# Redesigning a minibinder for a Mucilaginibacter transcription initiation protein

Target, a Mucilaginibacter transcription initiation protein (possibly a single domain of it): MKDFLLIYRADYSLLATMADDERTAMTQRYMDWVGNMAANNALVERGNRLAPTGRVVSKGDVVTNGPYTEVKEFIGGYSIIRVATYEDAVALMEGSPVFELDGKIEIREINYI

Starting binder: SELEEQIADLKVEKFLVLDDIDLYYISLAMKNYTPEVRQAYLDDSSAAYKVYDAAIEALEEELEALN

Backbone model:
Amino acid sequence: MKDFLLIYRADYSLLATMADDERTAMTQRYMDWVGNMAANNALVERGNRLAPTGRVVSKGDVVTNGPYTEVKEFIGGYSIIRVATYEDAVALMEGSPVFELDGKIEIREINYI
Amino acid sequence: SELEEQIADLKVEKFLVLDDIDLYYISLAMKNYTPEVRQAYLDDSSAAYKVYDAAIEALEEELEALN
């Protein structure tokens, strides 16, 4: 079994533009999705939504406002799952509400040190 | 104006309260997801929407009548 970081790349400001019933229905689908992962013992860390702003620190004491890119597809949240392979991780992404926010899920194996 | 500030404050509060409700129920779903939890989320979020939307709409009507 391996731990994978799920990186949710979406513009969560779209939540503010949704009708109330659209937002609650989407949140219910998210509850369905994470509830299934947790019931199958695949969820290590539920994760959190990230604030829309941040800082980027670079060599030479360069600190810039973030996220790293000006493109709207920045990191909006994360989770940690435990499965055997990347293929298993990809299979769990089916039906994720992240895709309803025009988003993507980047999957990276955690290499603990 | 004071009304414009009150409306803006309510909108921020609405967003924060609804976000707290979302996160609370997502956490419950991760612990023990049931049809009852799923329905409770809808009930609580709908009740919060009603309260804030009524309050904001009342202030917006008052503002429009003055401006």

Every structure and binding outcome here comes from computation, and none was measured experimentally.

1. The first candidate carried the binder edits I26->H, R38->A and Y49->F. I26 had rested on target Y30, R38 had contacted target Q28 and formed a salt bridge with D32, and Y49 had lain against target D20 and T24. Predicted binding was far weaker than for the parent sequence. The complex could not be modelled reliably, though losing the salt bridge was one plausible cause.

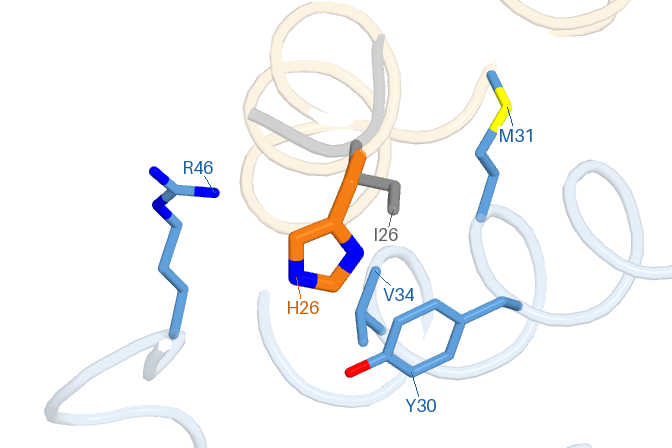
I26->H, overlaid on the parent's pose near target Y30, M31, V34 and R46, with the old side chain gray, the new one orange and target residues blue. Here and below, any dashes link polar atoms that lie close in one sampled model; a bond that most other predictions lack is treated as absent in the text.

2. Next came I26->L, beside target Y30, and Y33->N, replacing a loop tyrosine that had covered target M31, D32 and G35 and hydrogen-bonded to D32. The candidate scored below the parent sequence. L26 reached both Y30 and M31, while N33 kept the hydrogen bond and M31 contact but covered less surface. That may have mattered in this background, but neither edit was tested alone.

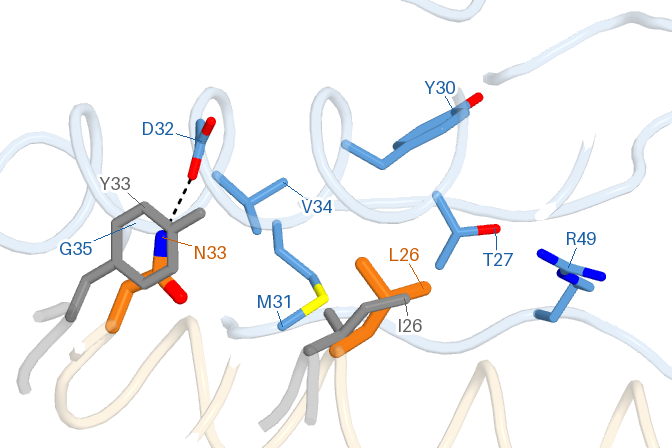
Y33->N and I26->L with target Y30, M31, D32 and G35.

3. L23->Q, A29->L and R38->E altered a residue grazing target R46, a small contact with target M31, and the partner of target D32. The combination was predicted to be strongly deleterious. No dependable pose emerged, but glutamate at 38 would be expected to turn attraction to D32 into repulsion.

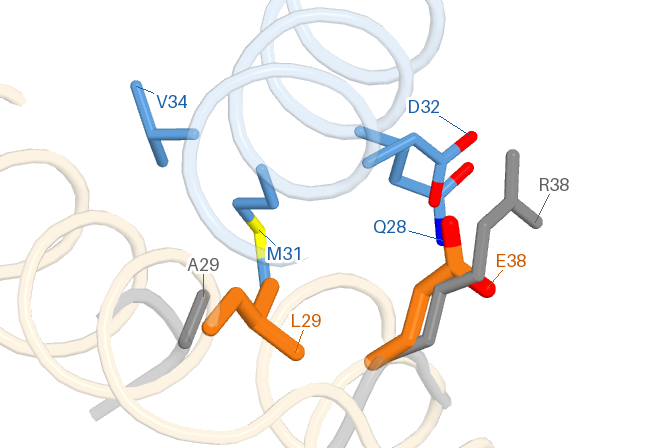
R38->E and A29->L, overlaid on the parent's pose near target Q28, M31 and D32.

4. D19->W replaced an aspartate paired with target R49, and Y41->N a tyrosine spanning target T24, T27, Q28 and M31. This candidate was predicted to bind much more weakly. Its placement was uncertain, and losing either the charge pair or the broad aromatic surface could have been responsible.

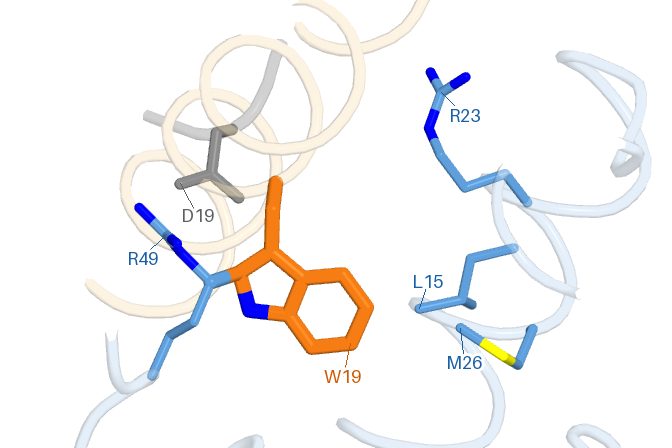
D19->W with target L15, R23, M26 and R49.

5. K14->I, D22->E and Y25->D were made together. K14 had only brushed target D20, D22 had paired with target R23 and touched T27, and Y25 had leaned on target M31. Predicted binding fell sharply, with no trustworthy model of the complex. Glutamate's extra length may have misplaced the charge, and aspartate would be a poor neighbor for a methionine.

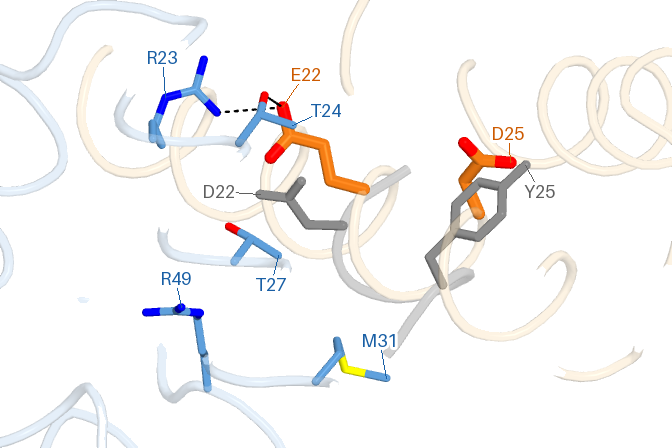
D22->E and Y25->D with target R23, T27 and M31.

6. D22->E returned with Y25->F and R38->D, changing the partners of target R23, M31 and D32, respectively. The candidate scored far below the parent sequence and could not be positioned with confidence. Phenylalanine preserved the ring, so the lengthened acid at 22 and the reversed charge at 38 were likelier culprits.

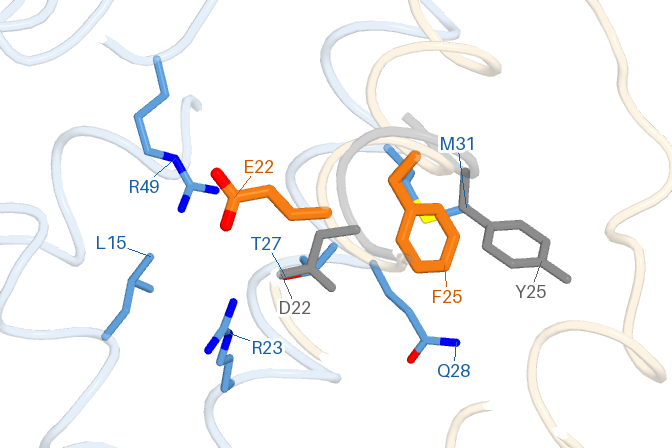
D22->E and Y25->F, overlaid on the parent's pose near target R23, T27 and M31.

7. R38->S shortened the residue engaging target Q28 and D32, and S45->A changed one just reaching target T24. The pair was predicted to diminish binding. S38 hydrogen-bonded to Q28 and D32 and A45 settled against T24, but binder Y25 and Y33 slipped off target M31. A neutral hydrogen bond apparently could not replace the salt bridge.

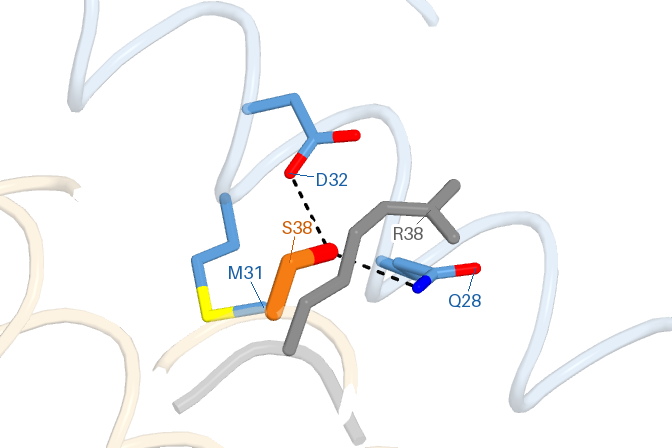
R38->S with target Q28, M31 and D32.

8. The next edits were L18->I, S27->D and D53->N. L18 had skimmed target R23, S27 had no consistent partner, and D53 had sat near the like charge of target D20. Predicted binding was stronger, and this became the parent sequence. I18 packed against R23, D27 formed a salt bridge with target R46, and N53 hydrogen-bonded to D20. Binder F15 also picked up target L15 and A16. Better charge matching probably helped, though the credit could not be divided.

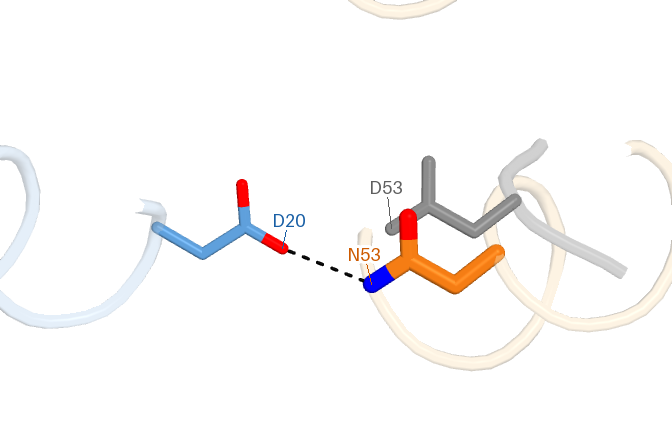
D53->N with target D20.

9. L23->P, Y33->H and Y41->H changed a marginal neighbor of target R46 and R49 and the tyrosines flanking target M31. The set was predicted to be neutral and was not kept. P23 made no lasting contact, but H33 retained M31 and the hydrogen bond to target D32. H41 still spanned target T24, T27, Q28 and M31, adding a hydrogen bond to Q28. The smaller rings seemed able to do much the same work.

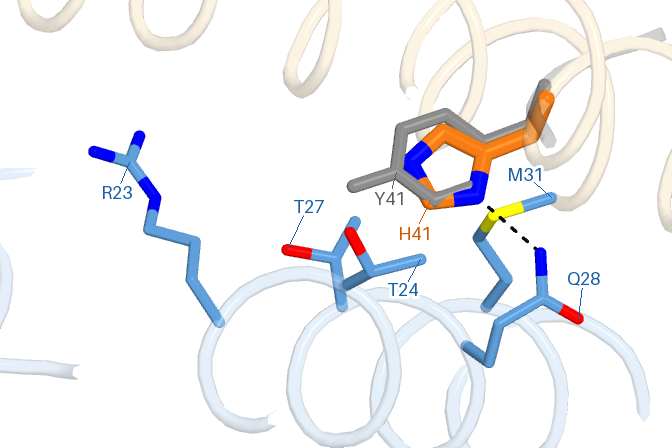
Y41->H with target T24, T27, Q28 and M31.

10. I18->L, L23->T and Y49->R altered the contact with target R23, the slight touch on target R46 and R49, and the ring against target D20. Together they were predicted to diminish binding greatly. L18 and T23 made no regular contacts. The new arginine hydrogen-bonded to target T24 and lay against D20 without forming a salt bridge. Lost packing on R23 may have contributed.

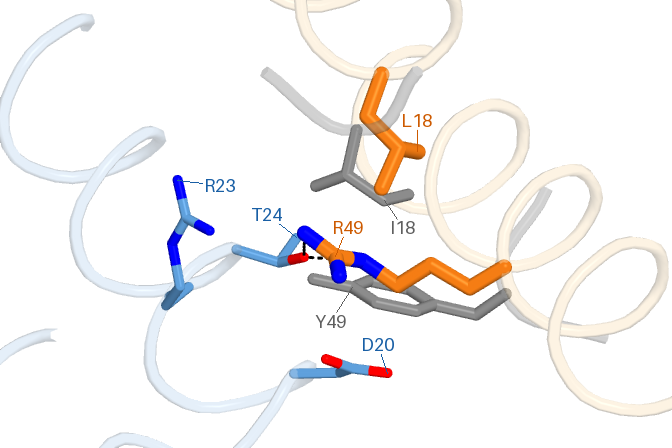
Y49->R and I18->L with target D20, R23 and T24.

11. I18->L was then combined with R38->E and S45->E, at positions that had engaged target R23, Q28 and D32, and, through a hydrogen bond, T24. The candidate scored well below the parent sequence, and no convincing complex was obtained. An acid facing D32 was again a suspect.

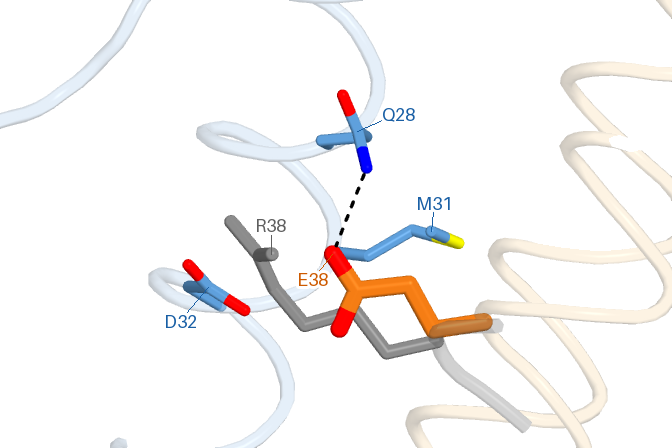
R38->E with target Q28, M31 and D32.

12. I18->Q, A29->Y and R38->L replaced residues touching target R23, M31, and Q28 and D32, respectively. Predicted binding was much weaker, and the pose remained unresolved. Leucine could not pair with D32, and tyrosine may have been too bulky where alanine already reached M31.

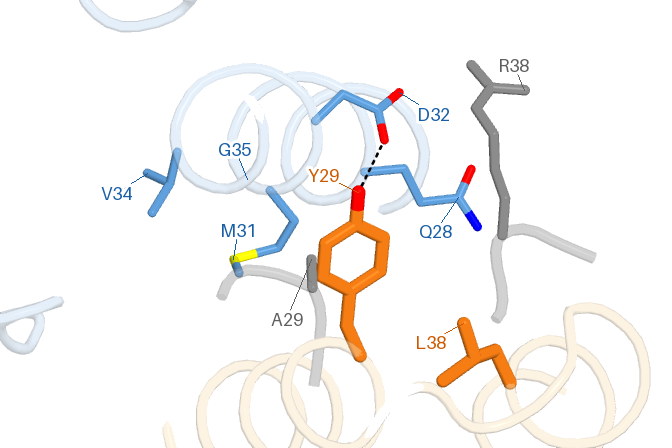
A29->Y and R38->L with target Q28, M31, D32 and V34.

13. This candidate carried L16->D, M30->L and Y33->N. L16 had no regular target partner, M30 had nestled against target V34, L43 and R46, and Y33 had covered target M31, D32 and G35. The edits were predicted to be beneficial and were carried forward. L30 kept methionine's partners, neither D16 nor N33 held a contact, and binder I26 gained target M31 and R46. The less flexible leucine may have suited this largely hydrophobic patch. Since Y33->N also appeared in candidate 2, its own effect remained unclear.

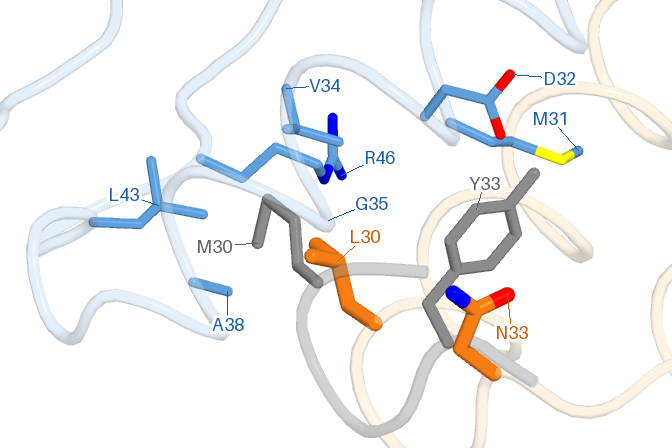
M30->L and Y33->N with target M31, D32, V34, L43 and R46.

14. I26->L changed a residue lying against target T27, Y30, M31 and R46, while N32->G changed a loop residue with no stable target contact. The candidate was predicted to bind more tightly and became the parent sequence. L26 kept all but T27, binder L30 extended to target A38, and binder Y25 and N33 regained target M31. Glycine may have let the loop settle. The contrast with candidate 2 suggested that any benefit of L26 depended on its surroundings.

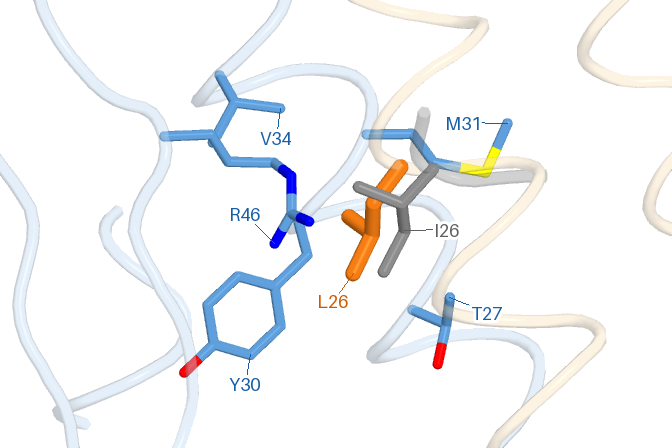
I26->L with target T27, Y30, M31 and R46.

15. I18->K, N33->W and R38->H replaced the contact with target R23 and the residues that had held target D32 by a hydrogen bond and a salt bridge. Predicted binding dropped steeply. K18 hydrogen-bonded to target T24 but brought a positive charge close to R23. W33 touched only target M31, and H38 only target Q28. Repulsion from R23 and the loss of D32 probably both counted.

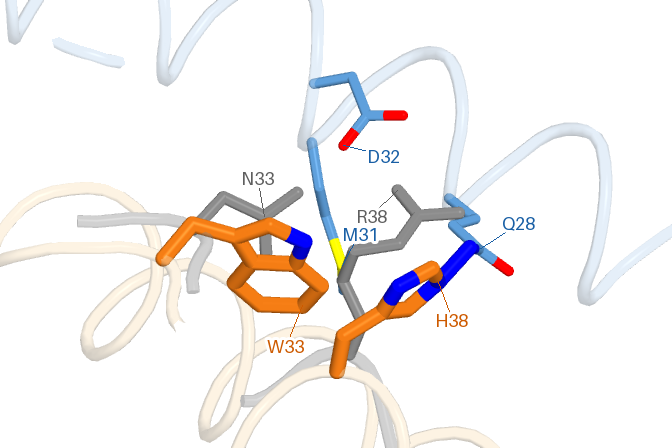
N33->W and R38->H with target Q28, M31 and D32.

16. L30->V, R38->E and L42->I came next. L30 had contacted target V34, A38, L43 and R46, R38 had paired with target D32, and L42 had rested on target Q28. They were predicted to be highly deleterious, leaving no credible binding mode. Besides the charge reversal, valine may have been too short for its patch.

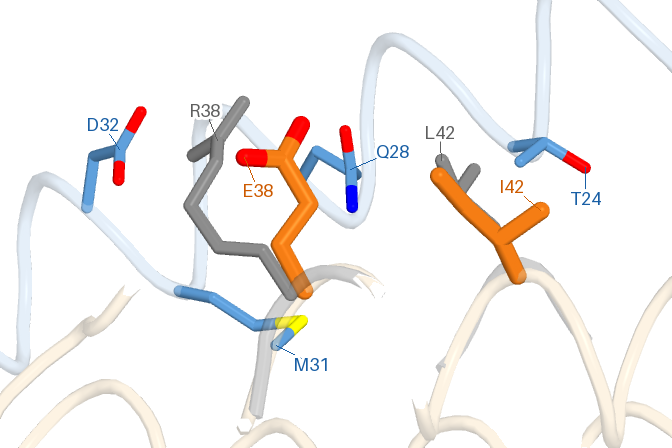
R38->E and L42->I, overlaid on the parent's pose near target Q28, M31 and D32.

17. Q39->E changed a position without a consistent target partner, and Y49->E replaced the ring on target D20. This candidate scored below the parent sequence. E39 still made no steady contact, while E49 hydrogen-bonded to target T24 but placed its carboxylate near D20. That repulsion, along with the missing ring, was the likely cost.

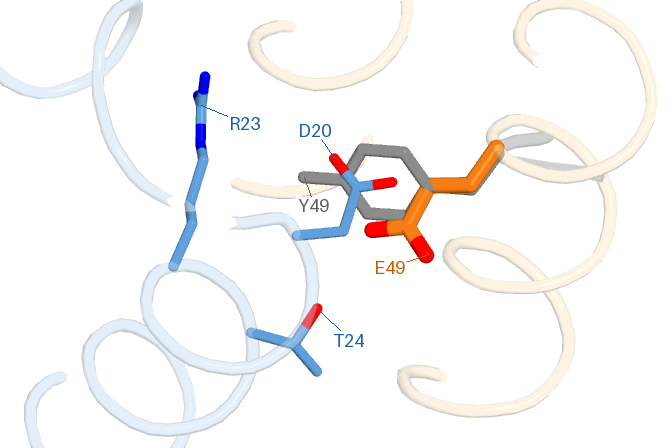
Y49->E with target D20, R23 and T24.

18. D19->N, N33->G and V37->A were combined. D19 had formed salt bridges with target R23 and R49, N33 had engaged target M31 and D32, and V37 had grazed M31. The candidate was predicted to bind far more weakly. N19 scarcely reached R49, G33 and A37 lost contact, and binder K14, F15 and I18 came away from their partners. Removing the charge at 19 may have loosened that whole stretch of helix.

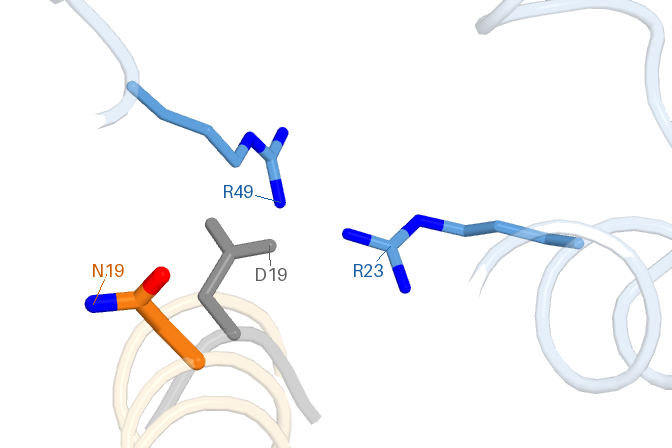
D19->N with target R23 and R49.

19. L26->M, N33->I and Y49->A altered the contacts with target Y30, M31 and R46, with target M31 and D32, and with target D20, respectively. Predicted binding was considerably weaker. M26 retained only Y30, I33 kept M31 but lost the hydrogen bond to D32, and A49 hardly reached D20. These separate losses probably added up.

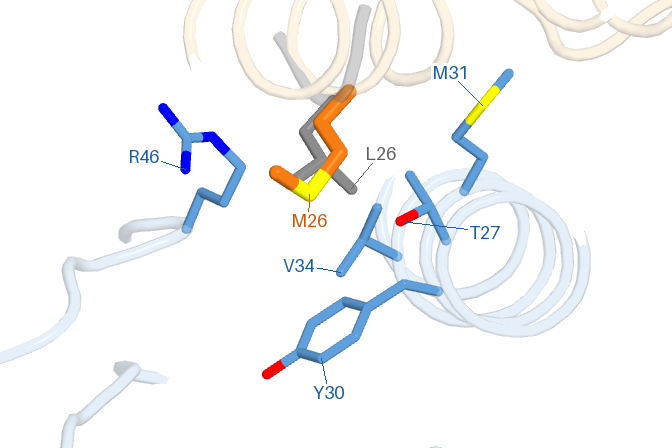
L26->M with target T27, Y30, M31 and R46.

The best design was candidate 14, which scored far above the starting binder and had a confidently predicted interface. It carried L16->D, L18->I, I26->L, S27->D, M30->L, N32->G, Y33->N and D53->N.

Final binder: SELEEQIADLKVEKFDVIDDIDLYYLDLALKGNTPEVRQAYLDDSSAAYKVYNAAIEALEEELEALN

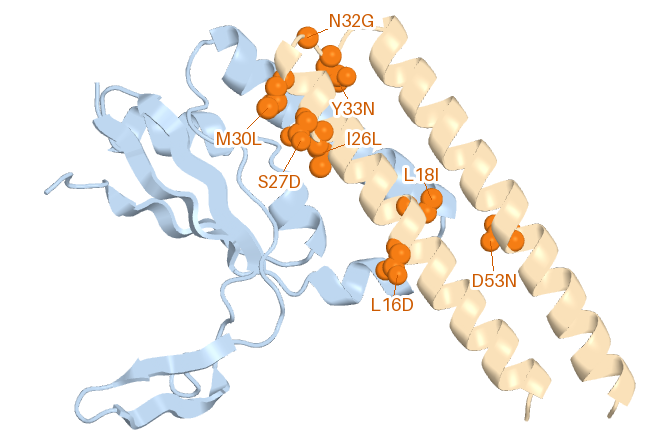
The final complex, with the target pale blue, the binder pale orange and side chains that differ from the start as orange spheres.

The predictions favored a binder that covered the target's hydrophobic patch and matched the charges around it. Leucines at binder positions 26 and 30 lay across target Y30, M31, V34, A38 and L43, while binder Y25, a small A29 and a ring at 41 surrounded M31. Binder aspartates at 19, 22 and 27 met target R23, R49 and R46, with I18 packed against R23. Target D32 was best served by binder R38: every candidate that replaced it scored lower, although always with other edits present. Near target D20, the models preferred binder K14, Y49 and a neutral N53. Position 33 accommodated tyrosine, histidine or asparagine, each able to hydrogen-bond to D32.

The changes to avoid, on these predictions, were acids facing target D20 or D32, a positive charge beside target R23, and loss of the negative charge at binder position 19. Extra length at 22, bulk at 29 and a shorter side chain at 30 also looked unfavorable, though the evidence came only from combined edits with uncertain poses.